Engineer: The target is the MPN domain of the UPF0758 protein Rcas_0037 from Roseiflexus castenholzii, and the binder is an antibody Fv.

Target sequence: QIRSPTDAAQLMQIEMSHLDQEQLRAICLDTKNRVQKIQTVYVGSLNASMVRIGEVFKEAIRLNSASIIVVHNHPSGDPTPSPEDIVVTRQMIEAGRLLDIDVLDHLVIGNGRFVSMRERGLA

Starting design: VH: EVQLVESGGGLVQPGGSLRLSCAASGFTFSINRMNWVRQAPGKGLEWVGQIRNKAKSYTTHYAESVKGRFTISRDDSKNSLYLQMNSLKTEDTAVYYCARELQIFPGLDYWGQGTTVTVSS VL: DIVMTQTPLSLSVTPGQPASISCKSSQSFEDYYSQGKLNWVLQKPGQSPQRLIYEVSKRSSGVPDRFSGSGSGTDFTLKISRVEAEDVGVYYCMQSLIVFTFGQGTKLEIK

The two are predicted to dock like this:
Amino acid sequence: QIRSPTDAAQLMQIEMSHLDQEQLRAICLDTKNRVQKIQTVYVGSLNASMVRIGEVFKEAIRLNSASIIVVHNHPSGDPTPSPEDIVVTRQMIEAGRLLDIDVLDHLVIGNGRFVSMRERGLA
Amino acid sequence: EVQLVESGGGLVQPGGSLRLSCAASGFTFSINRMNWVRQAPGKGLEWVGQIRNKAKSYTTHYAESVKGRFTISRDDSKNSLYLQMNSLKTEDTAVYYCARELQIFPGLDYWGQGTTVTVSS
Amino acid sequence: DIVMTQTPLSLSVTPGQPASISCKSSQSFEDYYSQGKLNWVLQKPGQSPQRLIYEVSKRSSGVPDRFSGSGSGTDFTLKISRVEAEDVGVYYCMQSLIVFTFGQGTKLEIK
């Protein structure tokens, strides 16, 4: 079901582009990249000290997911990744290695646009 | 430096059993998926099976040709991977390699030197 | 099972000349998150296999830039721009979409 960064962004764009606060969500995927669950993990300004990595993976562990895609929005409408976004992405990838759950991508949702960390070589 | 060293190969009669070992060093063995791959004399590579890490409860997957006869296990405290081979057939004759699987860029990035199993009367 | 089919099965190449190996998959790698799950492995004479190319086109450490990989969907290609004596061996494509399967191998020899 999720075949590309565009597919994941289209799935999330309607719900997230109008939010007035940052949210971080995890899309939990099975071995065929079908969506098992979309979990809101965190609401509020994203920074490395505030993101609890265990909460990102909580539902993926419960569902025995093969992979996740992480998505968050920038209320400004500008999807450019911040330095904090890059740090959080690297931390999530390392945790995924420990949990044997692939972090396929991290998307930043803006107003009508998005950035894929995978496409930018940041993930 | 990453090292994978297989051992336990030898000559065995059809219907017999053999246990192969792979000693790992130079990386964090316990977080990696591990695989066995074999190569029959004069033939190409054939994937045998995979074992996941502790977070996935050491779940195993096998090629159809060995399912039910071969069992992969690991001991993370000894950095060791094992292949228990039962009900061996002459077509199981091969060099057996252990291989490390990279999660982020899926593939087998490091291979051991192999250990030879010969199944014949 | 995903079947990987290589052509040719054998190549004999004059040093300095190019070589090209085709690998076709029975299943498509069209999805963006699937497209990087094609690898090339080289087994030099008397040695264990070693990864040559991962993610379709990325060279493993120490692999010279005369090696390049390309392809998408079901069709993938490994090219050697100028074959050298140390390039002899058997080249395998390997899918990593659903566990692993290998092509039959392509033996490269020097004329």

Where is the site?

Analyst: In the model, the heavy chain covers the target's helix around Arg97 and the acidic loop bearing Asp100 and Asp102. The light chain lies by the N-terminus, Asp105 and Arg118. Binder residues carry H: or L:, target residues have no prefix, and numbering is sequential along each chain. All structures, and all judgments of whether binding rises, falls or holds, are computed rather than measured.

Engineer: L:Tyr33 touches Arg3, Ser4, Pro5, Ile69 and Leu104, and hydrogen-bonds to Asp105. How does L:Tyr33Asn affect the thermodynamic favourability of binding?

Analyst: It is predicted to go down, so the starting design remains the parent, our best so far. The variant cannot be placed reliably. Asparagine is probably too short to fill the ring's space and reach Asp105.

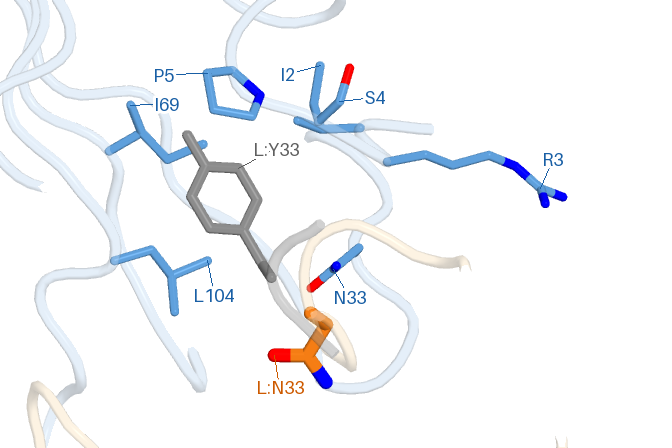
L:Tyr33Asn, with the old side chain gray, the new one orange, and target residues including Pro5, Ile69 and Leu104 blue. Only one of the repeated predictions is pictured each time, with dashes for its possible hydrogen bonds; the discussion ignores those that don't recur across predictions.

Engineer: H:Asn53 and H:Lys56 both touch Asp100 and hydrogen-bond to the backbones of Leu98 and Ser65, respectively. In which direction do H:Asn53His and H:Lys56Asn push binding?

Analyst: Downward, in the prediction. No dependable pose emerges. Losing those backbone bonds may matter, but this pair cannot separate the two effects.

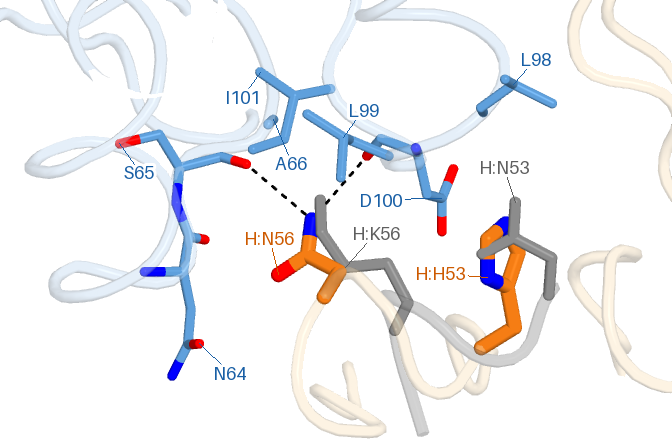
H:Asn53His and H:Lys56Asn near target Ser65, Leu98 and Asp100.

Engineer: H:Gln103 hydrogen-bonds to Asp102 and the backbones of Gly96 and Ile101. H:Ile104 rests against Ile93, and both touch Arg97. Which way does binding move with H:Gln103Asn and H:Ile104Val?

Analyst: Upward, as computed, and this becomes the parent. The asparagine bonds to the Arg97 backbone, while the valine leans on that residue. Shorter side chains may seat the loop more comfortably, though the contacts alone don't explain the gain.

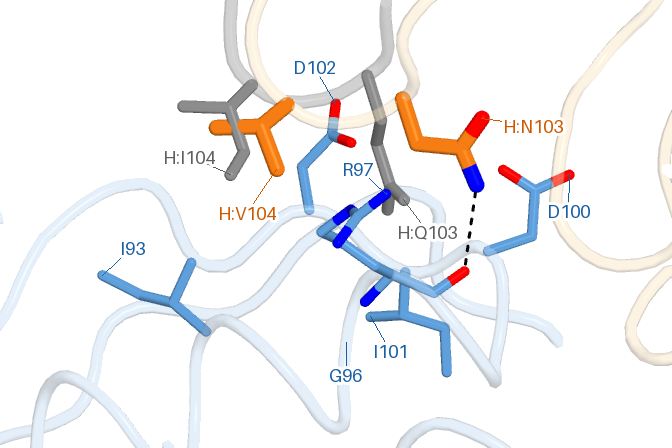
H:Gln103Asn and H:Ile104Val near target Ile93, Arg97 and Asp102.

Engineer: H:Arg33 forms salt bridges with Asp100 and Asp102, and L:Tyr33 bonds to Asp105. Is binding preserved with H:Arg33Glu and L:Tyr33Phe?

Analyst: No, predicted binding is greatly reduced, and the placement is uncertain. Glutamate probably repels the acidic loop, while phenylalanine lacks the hydroxyl for Asp105. Either could contribute.

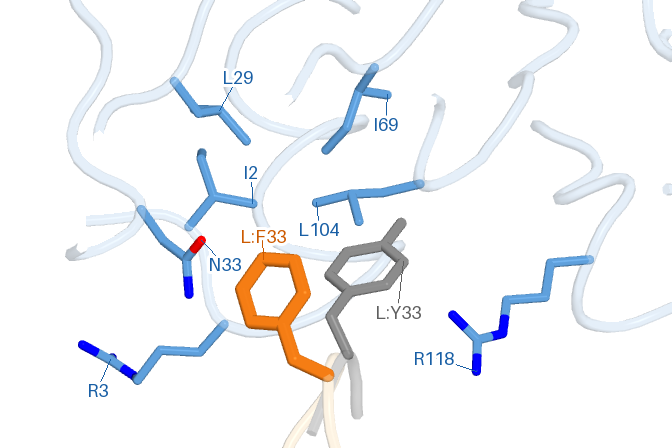
L:Tyr33Phe near target Ile69, Leu104 and Arg118.

Engineer: H:Arg52 pairs with Asp100, and L:Asp31 with Arg3. How is the favourability of binding affected by H:Arg52Gly and L:Asp31Pro?

Analyst: It drops sharply in the prediction, leaving no trustworthy pose. Each mutation removes a salt-bridging charge, and flexible glycine or rigid proline might also reshape its loop.

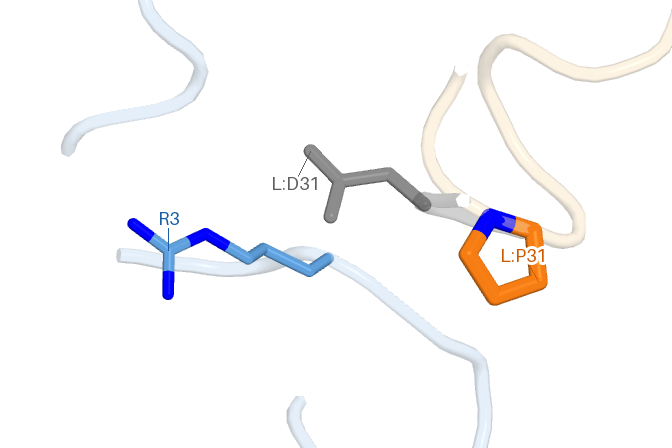
L:Asp31Pro near target Arg3, with the variant laid onto the parent's pose.

Engineer: H:Phe105 has no consistent target contact. In which direction does H:Phe105Pro push binding?

Analyst: Nowhere; predicted binding stays about level, and the parent keeps phenylalanine. Proline makes no lasting contact either, and H:Asn103 loses its bond to the Arg97 backbone. Neither the ring nor that bond appears essential here.

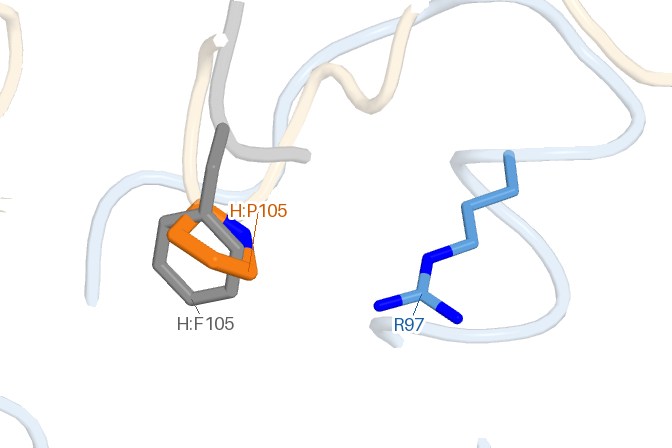
H:Phe105Pro with target Arg97.

Engineer: H:Ile31 lies against Leu98, and H:Arg33 bridges Asp100 and Asp102. Which way does binding move with H:Ile31Tyr and H:Arg33Lys?

Analyst: Steeply downward, by the prediction, with no settled arrangement. Lysine keeps the charge but may not span both aspartates as arginine's broad tip does. Tyrosine could also crowd Leu98.

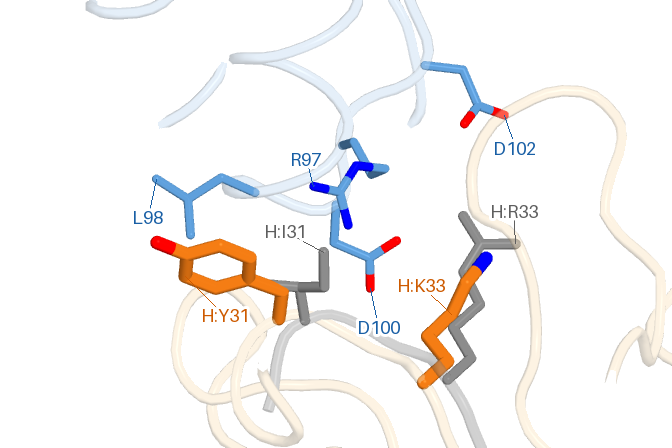
H:Ile31Tyr and H:Arg33Lys near target Arg97, Leu98, Asp100 and Asp102.

Engineer: H:Val104 touches Arg97. Is binding preserved in the H:Val104Gln variant?

Analyst: Preserved and improved, as modelled, making this the parent. Glutamine contacts Ile93 and Asp102 instead. Its longer stem and polar tip plausibly suit this boundary between a hydrophobic helix residue and the acidic loop.

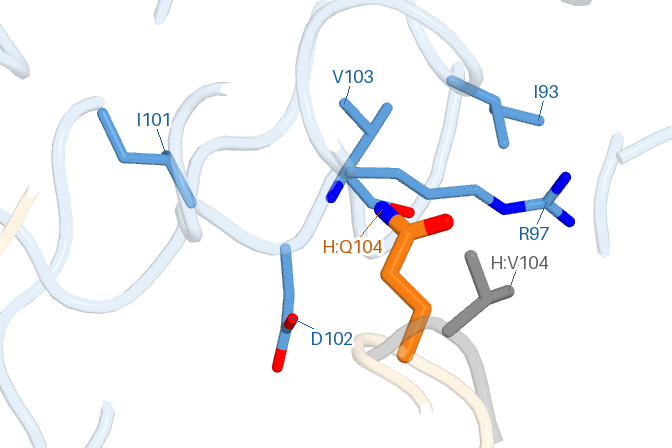
H:Val104Gln near target Ile93, Arg97 and Asp102.

Engineer: H:Lys56 reaches the Ser65 backbone and lies against Asp100. How does H:Lys56Asn alone affect the favourability of binding?

Analyst: The computed favourability falls a long way, and the pose becomes unreliable. Asparagine likely lacks the reach and charge this spot needs. This mutation could therefore account for the earlier loss when paired with H:Asn53His.

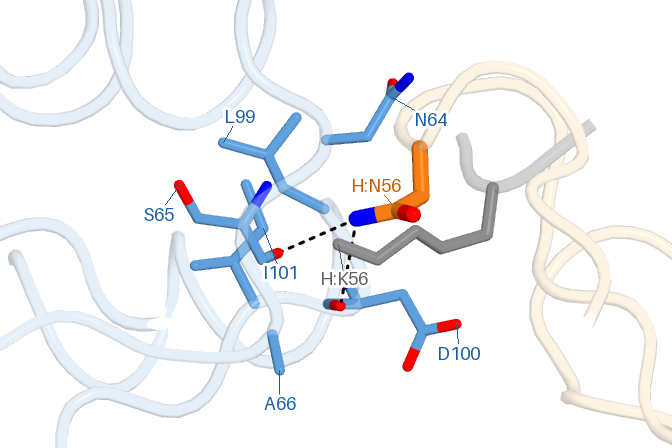
H:Lys56Asn near target Asn64, Ser65 and Asp100.

Engineer: H:Asn53 bonds to the Leu98 backbone and touches Asp100, while L:Glu30 has no regular partner. In which direction do H:Asn53His and L:Glu30Asp push binding?

Analyst: Upward, in the prediction, and both enter the parent. Histidine bonds to the Arg97 backbone and sits against Leu98 and Asp100, while its own backbone bonds to Asp100. H:Arg52 gains a bond to the Asp100 backbone and H:Lys56 reaches Asn64, although H:Asn103 loses its Arg97 bond and light-chain contacts with Arg3 drop away. L:Asp30 makes no persistent contact, so histidine seems the likelier cause, but its effect isn't isolated.

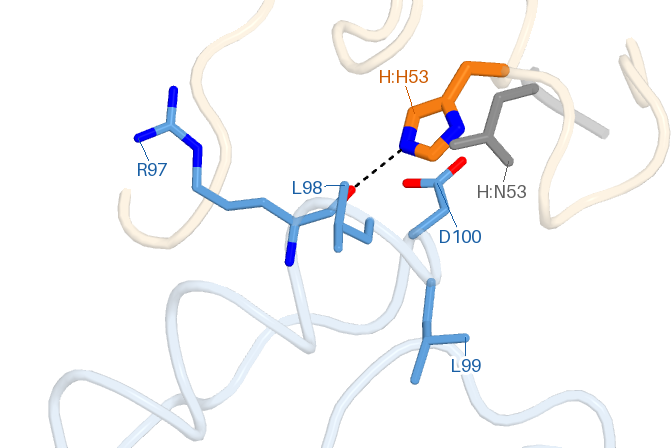
H:Asn53His near target Arg97, Leu98, Leu99 and Asp100.

Engineer: H:Leu102 makes no sustained contact with the target. Which way does binding move with H:Leu102Glu?

Analyst: Far downward, as computed. Glutamate finds no steady partner either, but the pose shifts. H:His53 loses its bond to Asp100, and H:Gln104 loses its Ile93 contact and a bond to the Val103 backbone. Leucine may support the loop's shape, or added negative charge may be unwelcome near this acidic site.

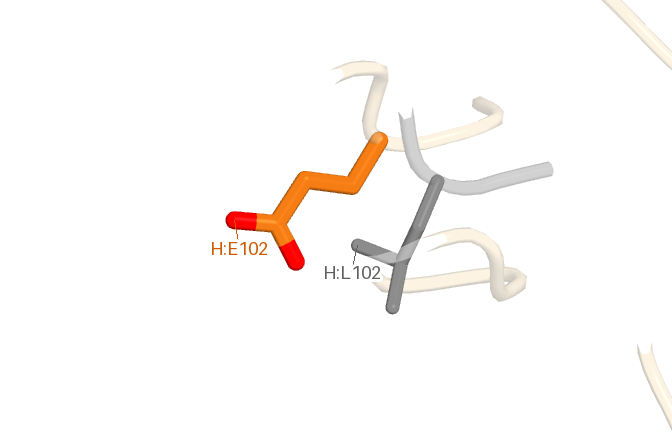
H:Leu102Glu, with no target residue close enough to be drawn.

Engineer: H:Lys56 now touches Asn64 and bonds to the Ser65 and Asp100 backbones, while L:Leu97 touches Asn33. Is binding preserved with H:Lys56His and L:Leu97Ser?

Analyst: No, it is predicted to be much weaker. Histidine bonds to Asn64 and the Ser65 backbone but not the Asp100 backbone, and serine lets go of Asn33. The binder also loses contacts with Leu98, Ile93 and Val103. The new hydrogen bonds apparently cannot make up for lost charge or packing.

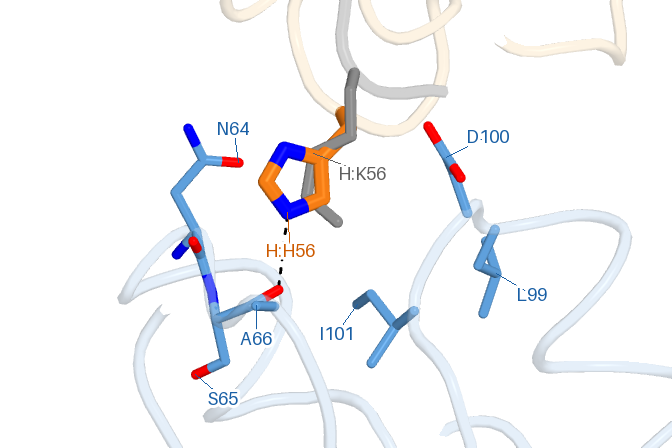
H:Lys56His near target Asn64, Ser65 and Asp100.

Engineer: H:Asn103 touches Arg97. H:Gln104 meets Ile93 and Val103, with backbone-mediated bonds to Asp102 and Val103. How do H:Asn103Gln and H:Gln104Ile affect the favourability of binding?

Analyst: It goes down substantially in the model. With these starting residues restored, H:Gln103 bonds to Asp102 and the Gly96 backbone, but H:Ile104 only grazes Ile93. Isoleucine's lack of a polar tip may be the main cost, though both positions change together.

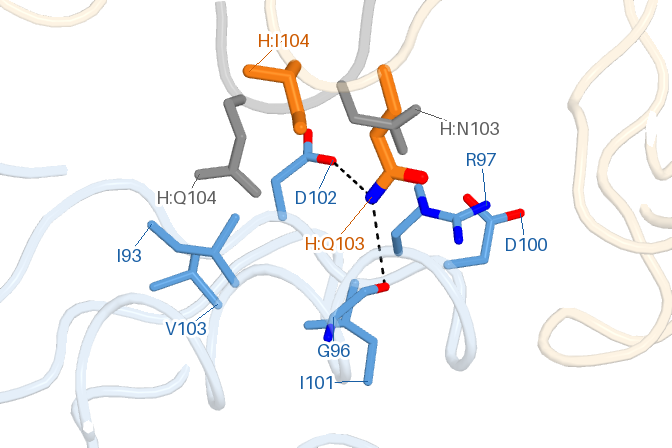
H:Asn103Gln and H:Gln104Ile near target Ile93, Gly96, Asp102 and Val103.

Engineer: H:His53 engages Arg97, Leu98 and Asp100, and H:Lys56 engages Asn64, Ser65 and Asp100. In which direction do H:His53Asn and H:Lys56Arg push binding?

Analyst: Strongly downward, by the prediction. Asparagine returns to the Leu98 backbone, while arginine keeps lysine's backbone bonds and adds a bond to Asn64. Elsewhere, H:Arg52 loses its bond to the Asp100 backbone. Removing the ring, adding arginine's bulk, or both may disturb the fit around Asp100.

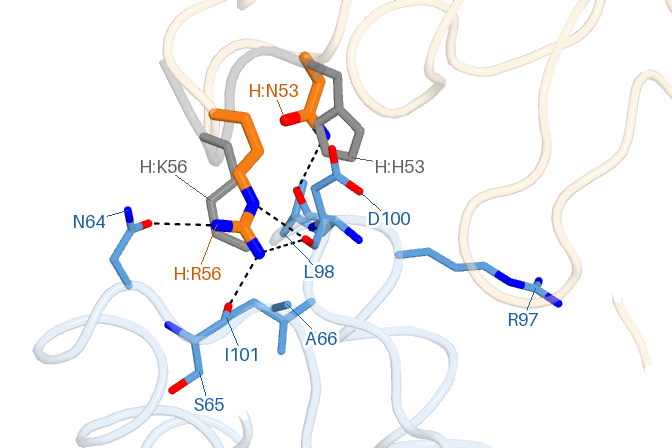
H:His53Asn and H:Lys56Arg near target Asn64, Ser65, Leu98 and Asp100.

Engineer: H:Ala55 sits against Leu99. L:Asp31 now touches Pro5 and hydrogen-bonds to Ser4 and Thr6. Which way does binding move with H:Ala55Asp and L:Asp31Ile?

Analyst: Sharply downward, as predicted, without a credible pose. One mutation puts charge beside a hydrophobic residue, and the other removes hydrogen-bond acceptors from a polar spot. Both are plausible mismatches.

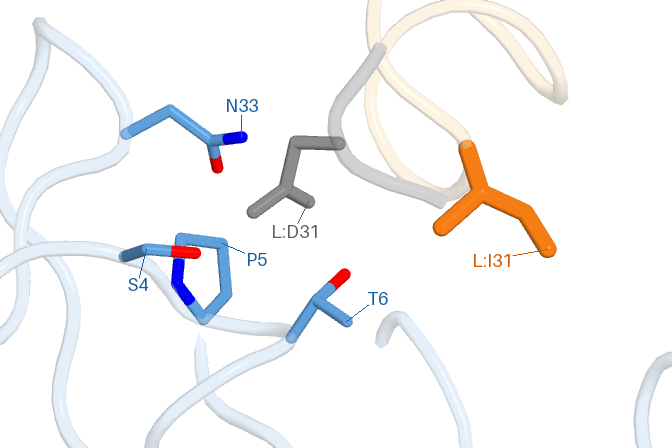
L:Asp31Ile near target Ser4, Pro5 and Thr6, with the variant laid onto the parent's pose.

Engineer: L:Asp31 holds Ser4 and Thr6, while L:Tyr33 contacts Pro5, Ile69, Leu104 and Asp105. Is binding preserved with L:Asp31Pro and L:Tyr33Arg?

Analyst: No, modelled binding is far lower. The pose shifts, proline rests on Ser4, and arginine merely brushes the target's Asn33. Heavy-chain contacts with Leu98 and Val103 go too, suggesting that this light-chain loop helps position the whole Fv.

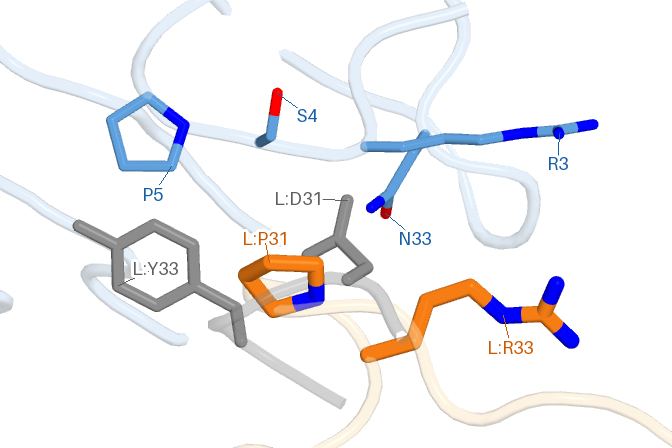
L:Asp31Pro and L:Tyr33Arg near target Ser4, Pro5 and Asn33, with the parent laid onto the new pose.

Engineer: H:Arg52 forms a salt bridge with Asp100 and bonds to its backbone. How does H:Arg52Lys affect the favourability of binding?

Analyst: It is predicted to fall steeply, and no reliable placement remains. Charge alone seems insufficient. Arginine's branched tip probably engages side chain and backbone together in a way lysine cannot.

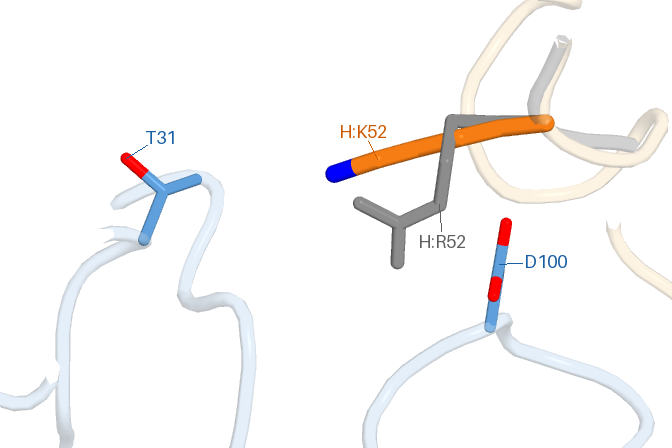
H:Arg52Lys near target Thr31 and Asp100, with the variant laid onto the parent's pose.

Engineer: Which design ranks best overall?

Analyst: The one carrying H:Asn53His, H:Gln103Asn, H:Ile104Gln and L:Glu30Asp. Its predicted binding is far better than the start's, with moderate confidence in the modelled interface.

Final design: VH: EVQLVESGGGLVQPGGSLRLSCAASGFTFSINRMNWVRQAPGKGLEWVGQIRHKAKSYTTHYAESVKGRFTISRDDSKNSLYLQMNSLKTEDTAVYYCARELNQFPGLDYWGQGTTVTVSS VL: DIVMTQTPLSLSVTPGQPASISCKSSQSFDDYYSQGKLNWVLQKPGQSPQRLIYEVSKRSSGVPDRFSGSGSGTDFTLKISRVEAEDVGVYYCMQSLIVFTFGQGTKLEIK

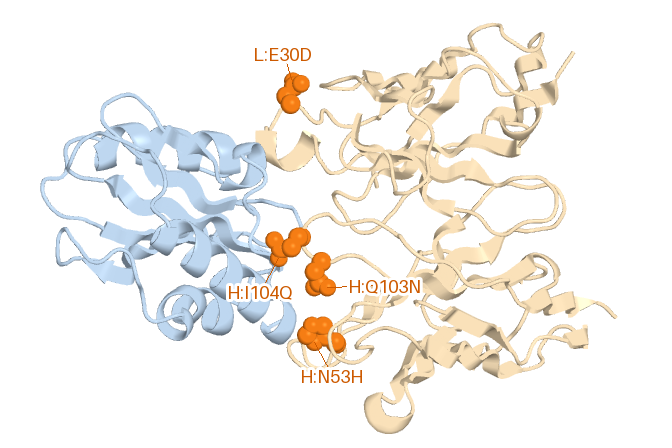
The whole final complex, with the target pale blue, the binder pale orange, and side chains that differ from the start as orange spheres.

Engineer: What does this target want from a binder?

Analyst: The predictions favour positive side chains of particular shapes around the acidic loop: H:Arg33 for Asp100 and Asp102, H:Arg52 for Asp100, and H:Lys56 for the Ser65 and Asp100 backbones. Single mutations support the latter two, while the evidence for H:Arg33 comes from pairs.

Along the adjoining helix they favour H:Gln104, long and polar enough to meet both Ile93 and the Val103 backbone. A histidine ring at H:53 and a compact asparagine at H:103 also seem suitable, though neither is isolated. In the light chain, they favour L:Asp31 accepting hydrogen bonds from Ser4 and Thr6, and L:Tyr33 offering its ring to Pro5, Ile69 and Leu104 and its hydroxyl to Asp105.

Variants fare worse in the predictions when they put acids at H:33, H:55 or H:102, exchange arginine and lysine around Asp100, or replace L:Asp31 or L:Tyr33. Even H:Leu102, with no steady target contact, is best not treated as free to change.